# Fitting a nanobody to an Hpt domain

A phenylalanine sits amid a cluster of leucines on the helices of an Hpt domain-containing protein from a Leptospiraceae bacterium. What should a nanobody set against such a surface?

The target: MGDLTSIIDPVKMEELRKLGGDTNEFLLELLNNYQSRFAELITEIEGHHNAGNLDGLRRSVHSLKGATVSLGLLNISRIIKDLDAEVKQANVDNVETSIKAMRDLEPELLELIAALQ

The starting nanobody: EVQLVESGGGLVQTGGSLRLSCTASGSFDRNYYMGWYRQVPGTQYELVAGISTSGKTNYEDSVKGRFTISRDNAKNTLYLQMNSLKPEDTGMYYCAGVDVYLLQFSWGQGTQVTVSS

Modelled complex:
Amino acid sequence: MGDLTSIIDPVKMEELRKLGGDTNEFLLELLNNYQSRFAELITEIEGHHNAGNLDGLRRSVHSLKGATVSLGLLNISRIIKDLDAEVKQANVDNVETSIKAMRDLEPELLELIAALQ
Amino acid sequence: EVQLVESGGGLVQTGGSLRLSCTASGSFDRNYYMGWYRQVPGTQYELVAGISTSGKTNYEDSVKGRFTISRDNAKNTLYLQMNSLKPEDTGMYYCAGVDVYLLQFSWGQGTQVTVSS
């Protein structure tokens, strides 16, 4: 088994497995749905930023943070937590950089999903 | 965010039956995984029964054949039929719901089940 502890918090992973009855089935359902939600929310974040829509930006960033943290995804959480705090203070300087950094992490999300099959 | 309220707990003799209900303040849509969890004070909670978005059920081994989970999406209500109750079934029973797409988790406040010998 690959070292998944750099991708997902092992305590959170075990909690999620227990919620589904100690199999990977429920966790995999959540991660597969997160992959789709991640793509949608990144597109929303980008669109709101480009339109100068601060309220929409705050909502979409907060939604992505909530989903990401709930699943214990370590590297994406680090980025989205910082971005959430910044946009709350109307600081949009790092939105594009944050989007790119999060997109660059999608391969490790796919690696995690594959390892749990 | 869905608010969950449990009911139907109480005191029952060994061999008896109870039916727990969990009513949601918002609509259950097809994205909800729902479950019943139980805890004896001072211990970890455990999954008792879960029902997936597609209606697939999952049971903890010690309740199989005695407990039945079901849901009525039109009434926004989750049920747990508990038959052949034993003293070891005593505990606080919680309803939980997970919007598996938005990745939002909701828990009820619990209802007490006490099974006397």

Every structure and verdict here comes from computation, with no affinity measured. Numbering runs sequentially along each chain, without an antibody scheme. Each candidate is made from the best design so far, the template, and compared with it. Replacements are always in the binder.

## CDR3 along the helices

What happens with glutamine in place of Val100 and aspartate in place of Phe105? The candidate ranks far lower, and no reliable pose emerges. In the template, Val100 rests on the target's Phe26, Glu29 and Leu30, and Phe105 on its Leu16 and Ser70. Polar groups probably suit this oily surface poorly, though neither replacement can be blamed separately.

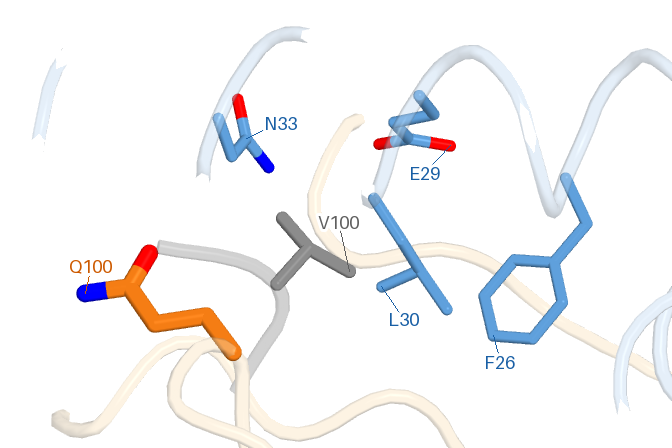
Glutamine in place of Val100 near the target's Phe26, Glu29, Leu30 and Asn33, with the old side chain gray, the new one orange and the target's residues blue, as in all the close-ups. Each close-up shows one of several predicted models, with close polar atoms joined by dashes; some don't hold up in repeat predictions, and the text doesn't count them.

What about phenylalanine in place of Val100? Predicted affinity is lower. The ring keeps valine's partners and lies against the target's Asn33, but the backbone hydrogen bond to that residue goes. The binder's Leu103 also loses the target's Leu30, and Phe105 trades Ser70 for Leu30, suggesting that the ring unsettles its neighbours.

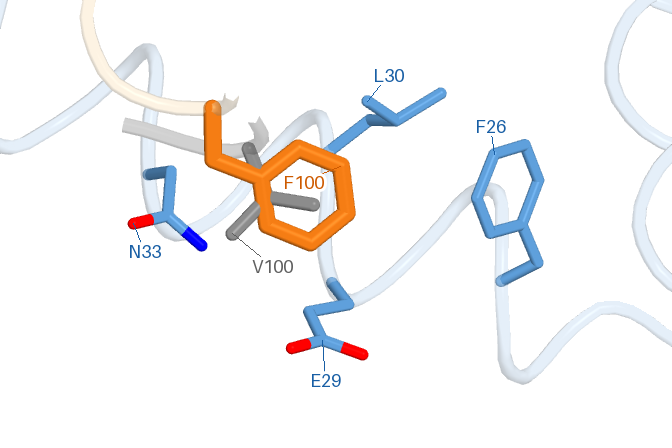
Phenylalanine in place of Val100, with the target's Phe26, Glu29, Leu30 and Asn33.

And phenylalanine in place of Val100 together with isoleucine in place of Leu103? This pair is predicted to stabilize the complex, and it becomes the template. Phe100 covers the target's Phe26, Glu29 and Leu30, while position 103 keeps Tyr34 and Ala67 and exchanges Leu30 for Leu71. Only isoleucine separates this candidate from the previous one, so its shape apparently fits better alongside the ring. Its effect beside valine is untested.

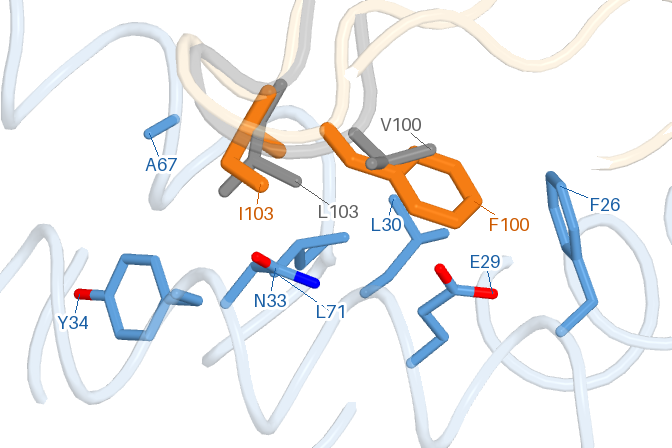
Isoleucine in place of Leu103 and phenylalanine in place of Val100, with the target's Phe26, Glu29, Leu30, Asn33, Tyr34, Ala67 and Leu71.

## Around the target's Phe26

How does the template take threonine in place of Tyr33 and tyrosine in place of Leu102? The pair is predicted to diminish binding sharply. Thr33 still touches the target's Phe26 and adds a hydrogen bond to Glu29, while position 102 only grazes the target with either side chain. However, the binder's Tyr101 loses its hydrogen bond to the target's Glu40, and Ile103 leaves Tyr34. New polar contacts may not repay lost packing.

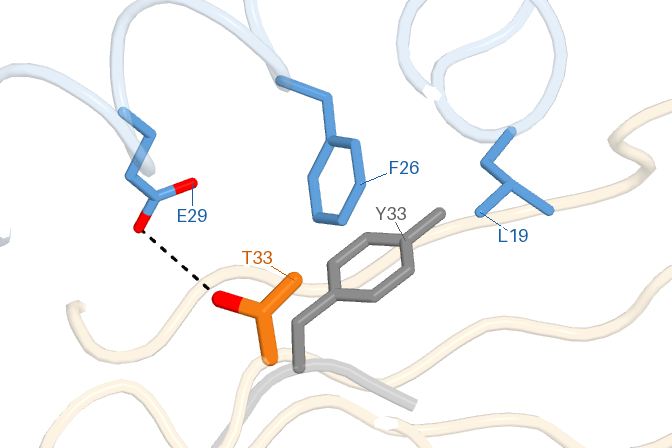
Threonine in place of Tyr33, with the target's Leu19, Phe26 and Glu29.

Suppose we put alanine in place of Tyr33 and isoleucine in place of Val98? The candidate ranks much lower. Ile98 keeps the target's Phe26 and adds Leu30, but Ala33 has no lasting contact. Taking the tyrosine ring off Phe26 is a plausible cost, although the replacements are not tested apart.

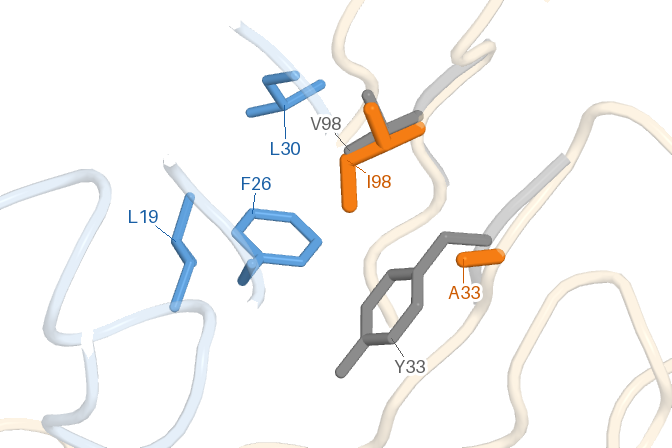
Isoleucine in place of Val98 and alanine in place of Tyr33, with the target's Leu19, Phe26 and Leu30.

What of tyrosine in place of Phe100 and leucine in place of Phe105? Together they are predicted to be very harmful, leaving no dependable pose. The template's Phe100 lies on the target's Phe26, Glu29 and Leu30, and its Phe105 spans Leu16, Leu19 and Ser70. The added hydroxyl may be hard to accommodate, or leucine may fill too little space.

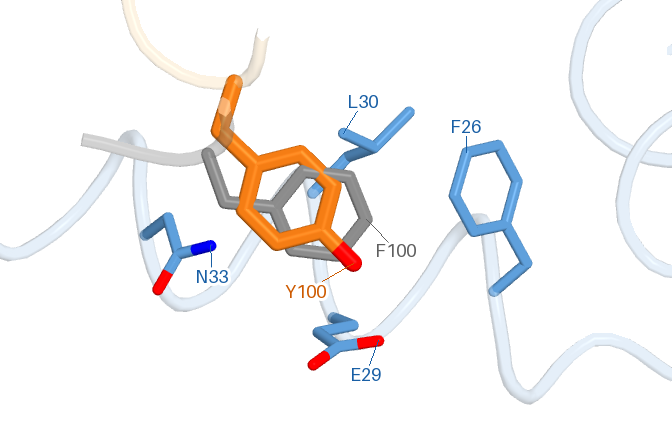
Tyrosine in place of Phe100, with the target's Phe26, Glu29, Leu30 and Asn33.

How do lysine in place of Tyr33 and isoleucine in place of Tyr101 fare? Predicted affinity is far lower. Lys33 still lies against the target's Phe26, while Ile101 merely brushes Arg37, without tyrosine's hydrogen bonds to Arg37 and Glu40. The binder's Tyr37 loses its hydrogen bond to the target's Leu19 backbone, and Trp107 lifts off that leucine, so the disturbance seems to spread into the framework.

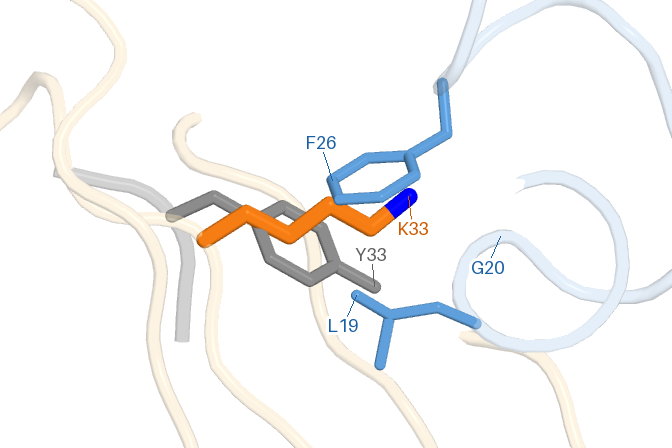
Lysine in place of Tyr33, with the target's Leu19, Gly20 and Phe26.

## The charged edges and the CDR3 loop

What does serine in place of Lys56 do? It is predicted to be harmless, with no clear gain, so the template stays. The salt bridge to the target's Glu25 disappears, and serine finds no steady partner. Salt bridges open to water often contribute little, which may be the case here.

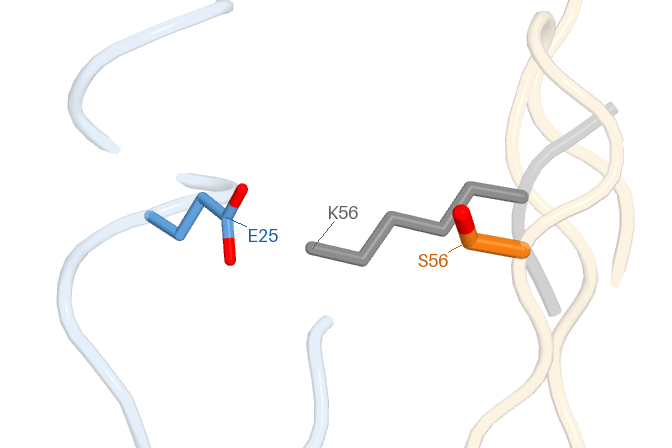
Serine in place of Lys56, with the target's Glu25.

Now, what about asparagine in place of Tyr101 and leucine in place of Phe105? These are predicted to destabilize the complex severely, and the pose becomes uncertain. The template uses these positions to reach the target's Arg37 and Glu40 and to cover Leu16, Leu19 and Ser70. Both candidates carrying Leu105 lack a reliable pose, which casts suspicion on it without isolating it.

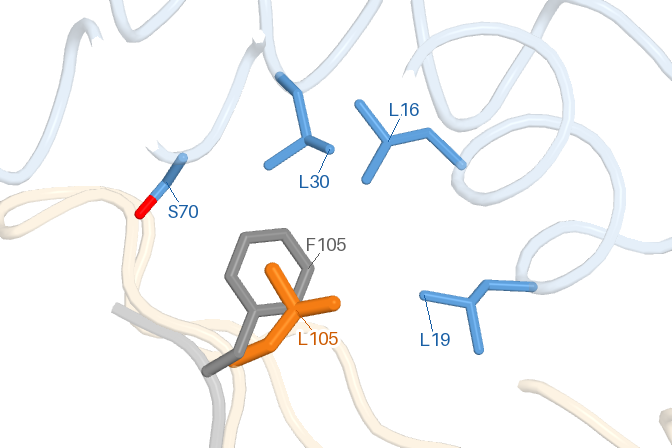
Leucine in place of Phe105, with the target's Leu16, Leu19, Leu30 and Ser70.

What follows from proline in place of Tyr101? The candidate ranks far lower. Proline hardly reaches the target's Arg37, the hydrogen bonds to Arg37 and Glu40 vanish, and the binder's Ile103 comes away from the target's Tyr34. Proline restricts the backbone, so a distorted loop may matter more than the missing bonds.

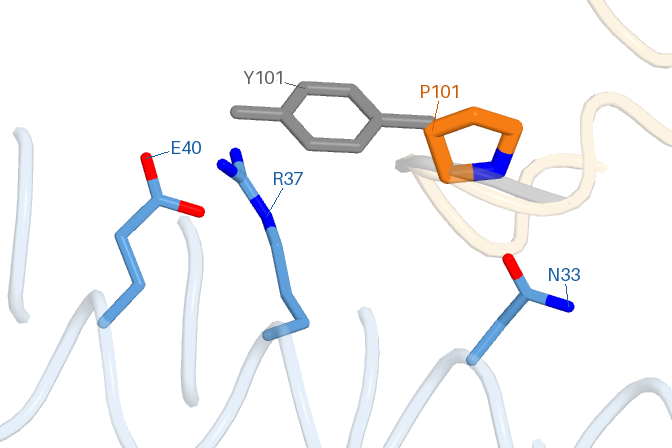
Proline in place of Tyr101, with the target's Asn33, Arg37 and Glu40.

Consider glycine in place of Val98 and glutamine in place of Leu102: what is the effect? Predicted affinity is much lower, with no trustworthy pose. Val98 rests on the target's Phe26 in the template, whereas Leu102 only skims Arg37 and Ala67. Glycine removes a nonpolar side chain and may loosen the loop, though glutamine could share the blame.

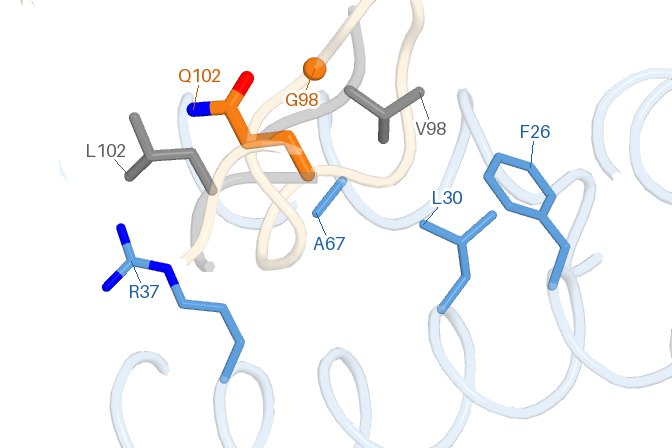
Glutamine in place of Leu102 and glycine in place of Val98, laid onto the template's pose, with the target's Phe26, Leu30, Arg37 and Ala67.

Where do threonine in place of Ser52 and phenylalanine in place of Ile103 take us? The pair is predicted to diminish binding. Thr52 just grazes the target's Glu29, where serine had no steady contact. Phe103 keeps isoleucine's partners, adds the target's Leu30, Asn33 and Arg37, and makes a backbone hydrogen bond to Ser70, while the binder's Tyr101 loses its bond to Glu40. The contacts do not readily explain the decline: touching more need not mean fitting better.

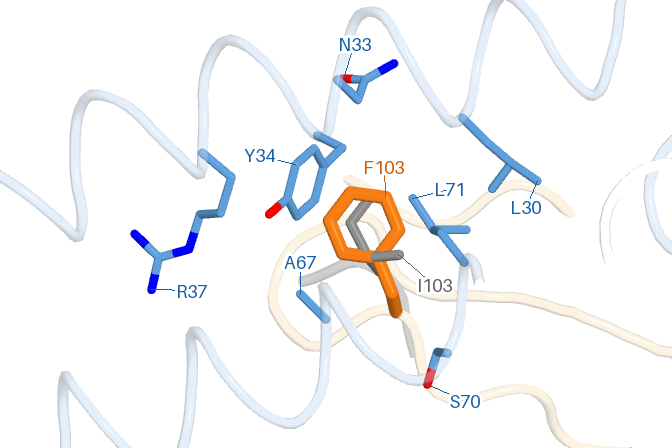
Phenylalanine in place of Ile103, with the target's Leu30, Asn33, Tyr34, Arg37, Ala67, Ser70 and Leu71.

What is the verdict on tryptophan in place of Tyr33 and aspartate in place of Leu102? This candidate ranks lower. Trp33 stays on the target's Phe26, and Asp102 turns a glancing contact with Arg37 into a salt bridge. Yet the binder's Ile103 again loses the target's Tyr34, which may outweigh the new charge pair.

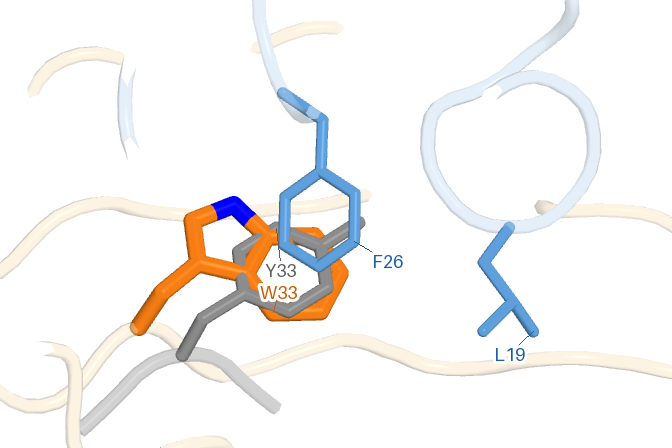
Tryptophan in place of Tyr33, with the target's Leu19 and Phe26.

How about glutamine in place of Lys56? Predicted affinity is about the same, and the template is kept. Like serine, glutamine gives up the salt bridge to the target's Glu25 and holds no other contact, so that bridge appears dispensable.

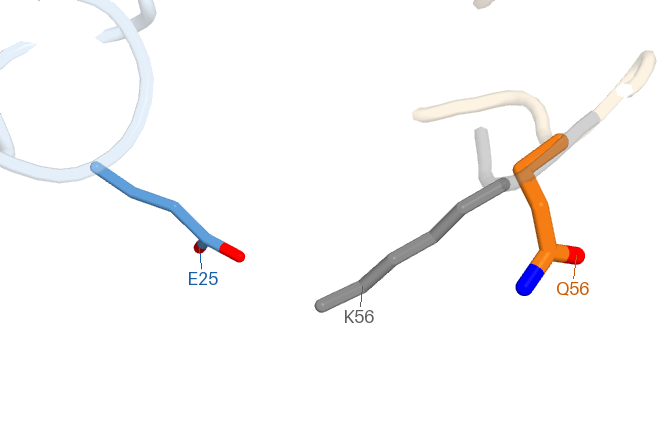
Glutamine in place of Lys56, with the target's Glu25.

What comes of histidine in place of Phe100 and methionine in place of Tyr101? They are predicted to be very harmful, and no convincing pose results. Histidine is more polar than the ring that covers the target's Phe26 and Leu30, and methionine cannot reproduce tyrosine's bonds to Arg37 and Glu40. Their separate effects are unknown.

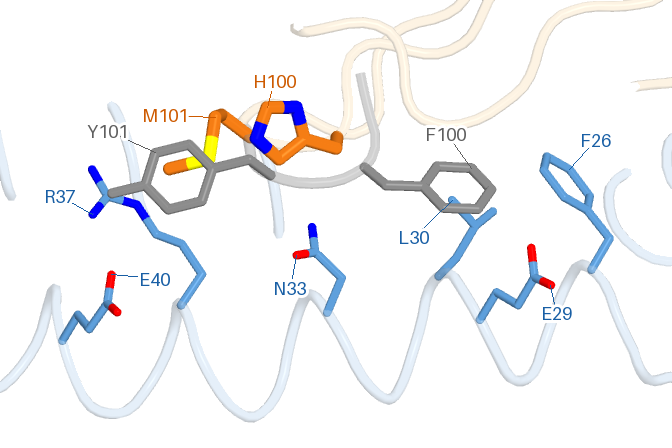
Histidine in place of Phe100 and methionine in place of Tyr101, with the target's Phe26, Glu29, Leu30, Asn33, Arg37 and Glu40.

And asparagine in place of Asp99 with lysine in place of Tyr101? The pair is predicted to boost binding and is carried forward as the template. Position 99 has no steady target contact before or after. Lys101 only brushes the target's Arg37, so tyrosine's hydrogen bonds are evidently not essential, and the binder's Phe105 gains the target's Leu71. A more positive loop or a subtly different loop shape might help, but the contacts leave the cause unclear, and neither replacement earns the credit alone.

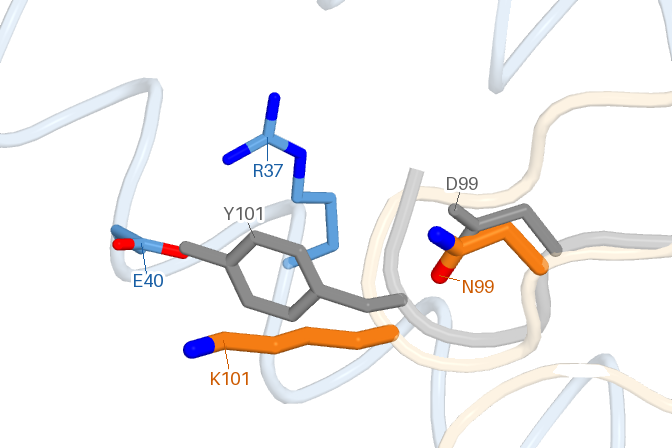
Lysine in place of Tyr101 and asparagine in place of Asp99, with the target's Arg37 and Glu40.

## CDR2 and the target's glycine loop

What does lysine in place of Asn58 bring? It is predicted to be helpful, and the candidate becomes the template. Asparagine has no steady partner, whereas lysine forms a hydrogen bond to the backbone of the target's Gly20. Its length probably lets it reach a carbonyl at the end of the helix.

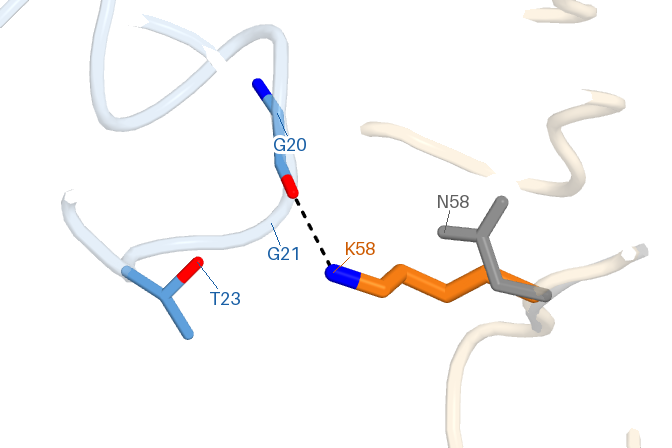
Lysine in place of Asn58, with the target's Gly20, Gly21 and Thr23.

## What the target asks of a binder

The best design overall carries Lys58, Asn99, Phe100, Lys101 and Ile103. It ranks far higher than the start, and its interface is predicted with confidence.

Its sequence: EVQLVESGGGLVQTGGSLRLSCTASGSFDRNYYMGWYRQVPGTQYELVAGISTSGKTKYEDSVKGRFTISRDNAKNTLYLQMNSLKPEDTGMYYCAGVNFKLIQFSWGQGTQVTVSS

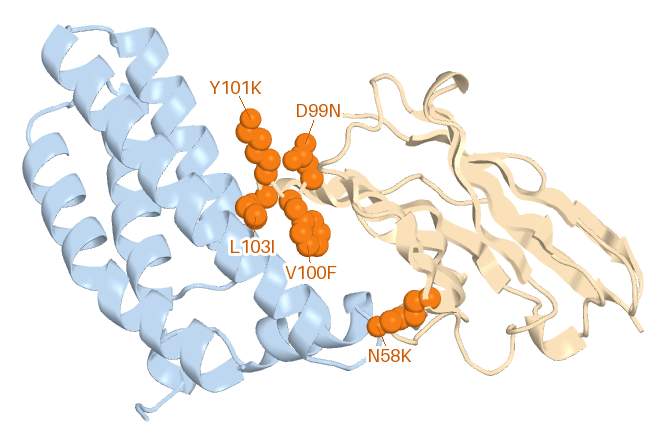
The whole final complex, with the target pale blue, the binder pale orange and the side chains that differ from the start as orange spheres.

The predictions favor a closely fitted, largely nonpolar face. The binder's Tyr33, Val98 and Phe100 gather on the target's Phe26, with Phe100 favored only in the company of Ile103, which meets the target's Asn33, Tyr34, Ala67 and Leu71. Phe105 covers the target's Leu16, Leu19, Leu30 and Leu71, and the framework's Tyr37 and Trp107 also rest on Leu19.

Around that core, the predictions favor Lys58 reaching the target's Gly20 backbone, and Asn99 with Lys101 as a pair. The binder's Gln44 also hydrogen-bonds to the target's Lys18, while position 56 can do without its charge.

They discourage proline at binder position 101 and, on the evidence of paired replacements, smaller or more polar side chains at 33, 98, 100 and 105. Extra bulk or a new salt bridge is no guarantee of gain, and every candidate seen to pull Ile103 off the target's Tyr34 ranks lower.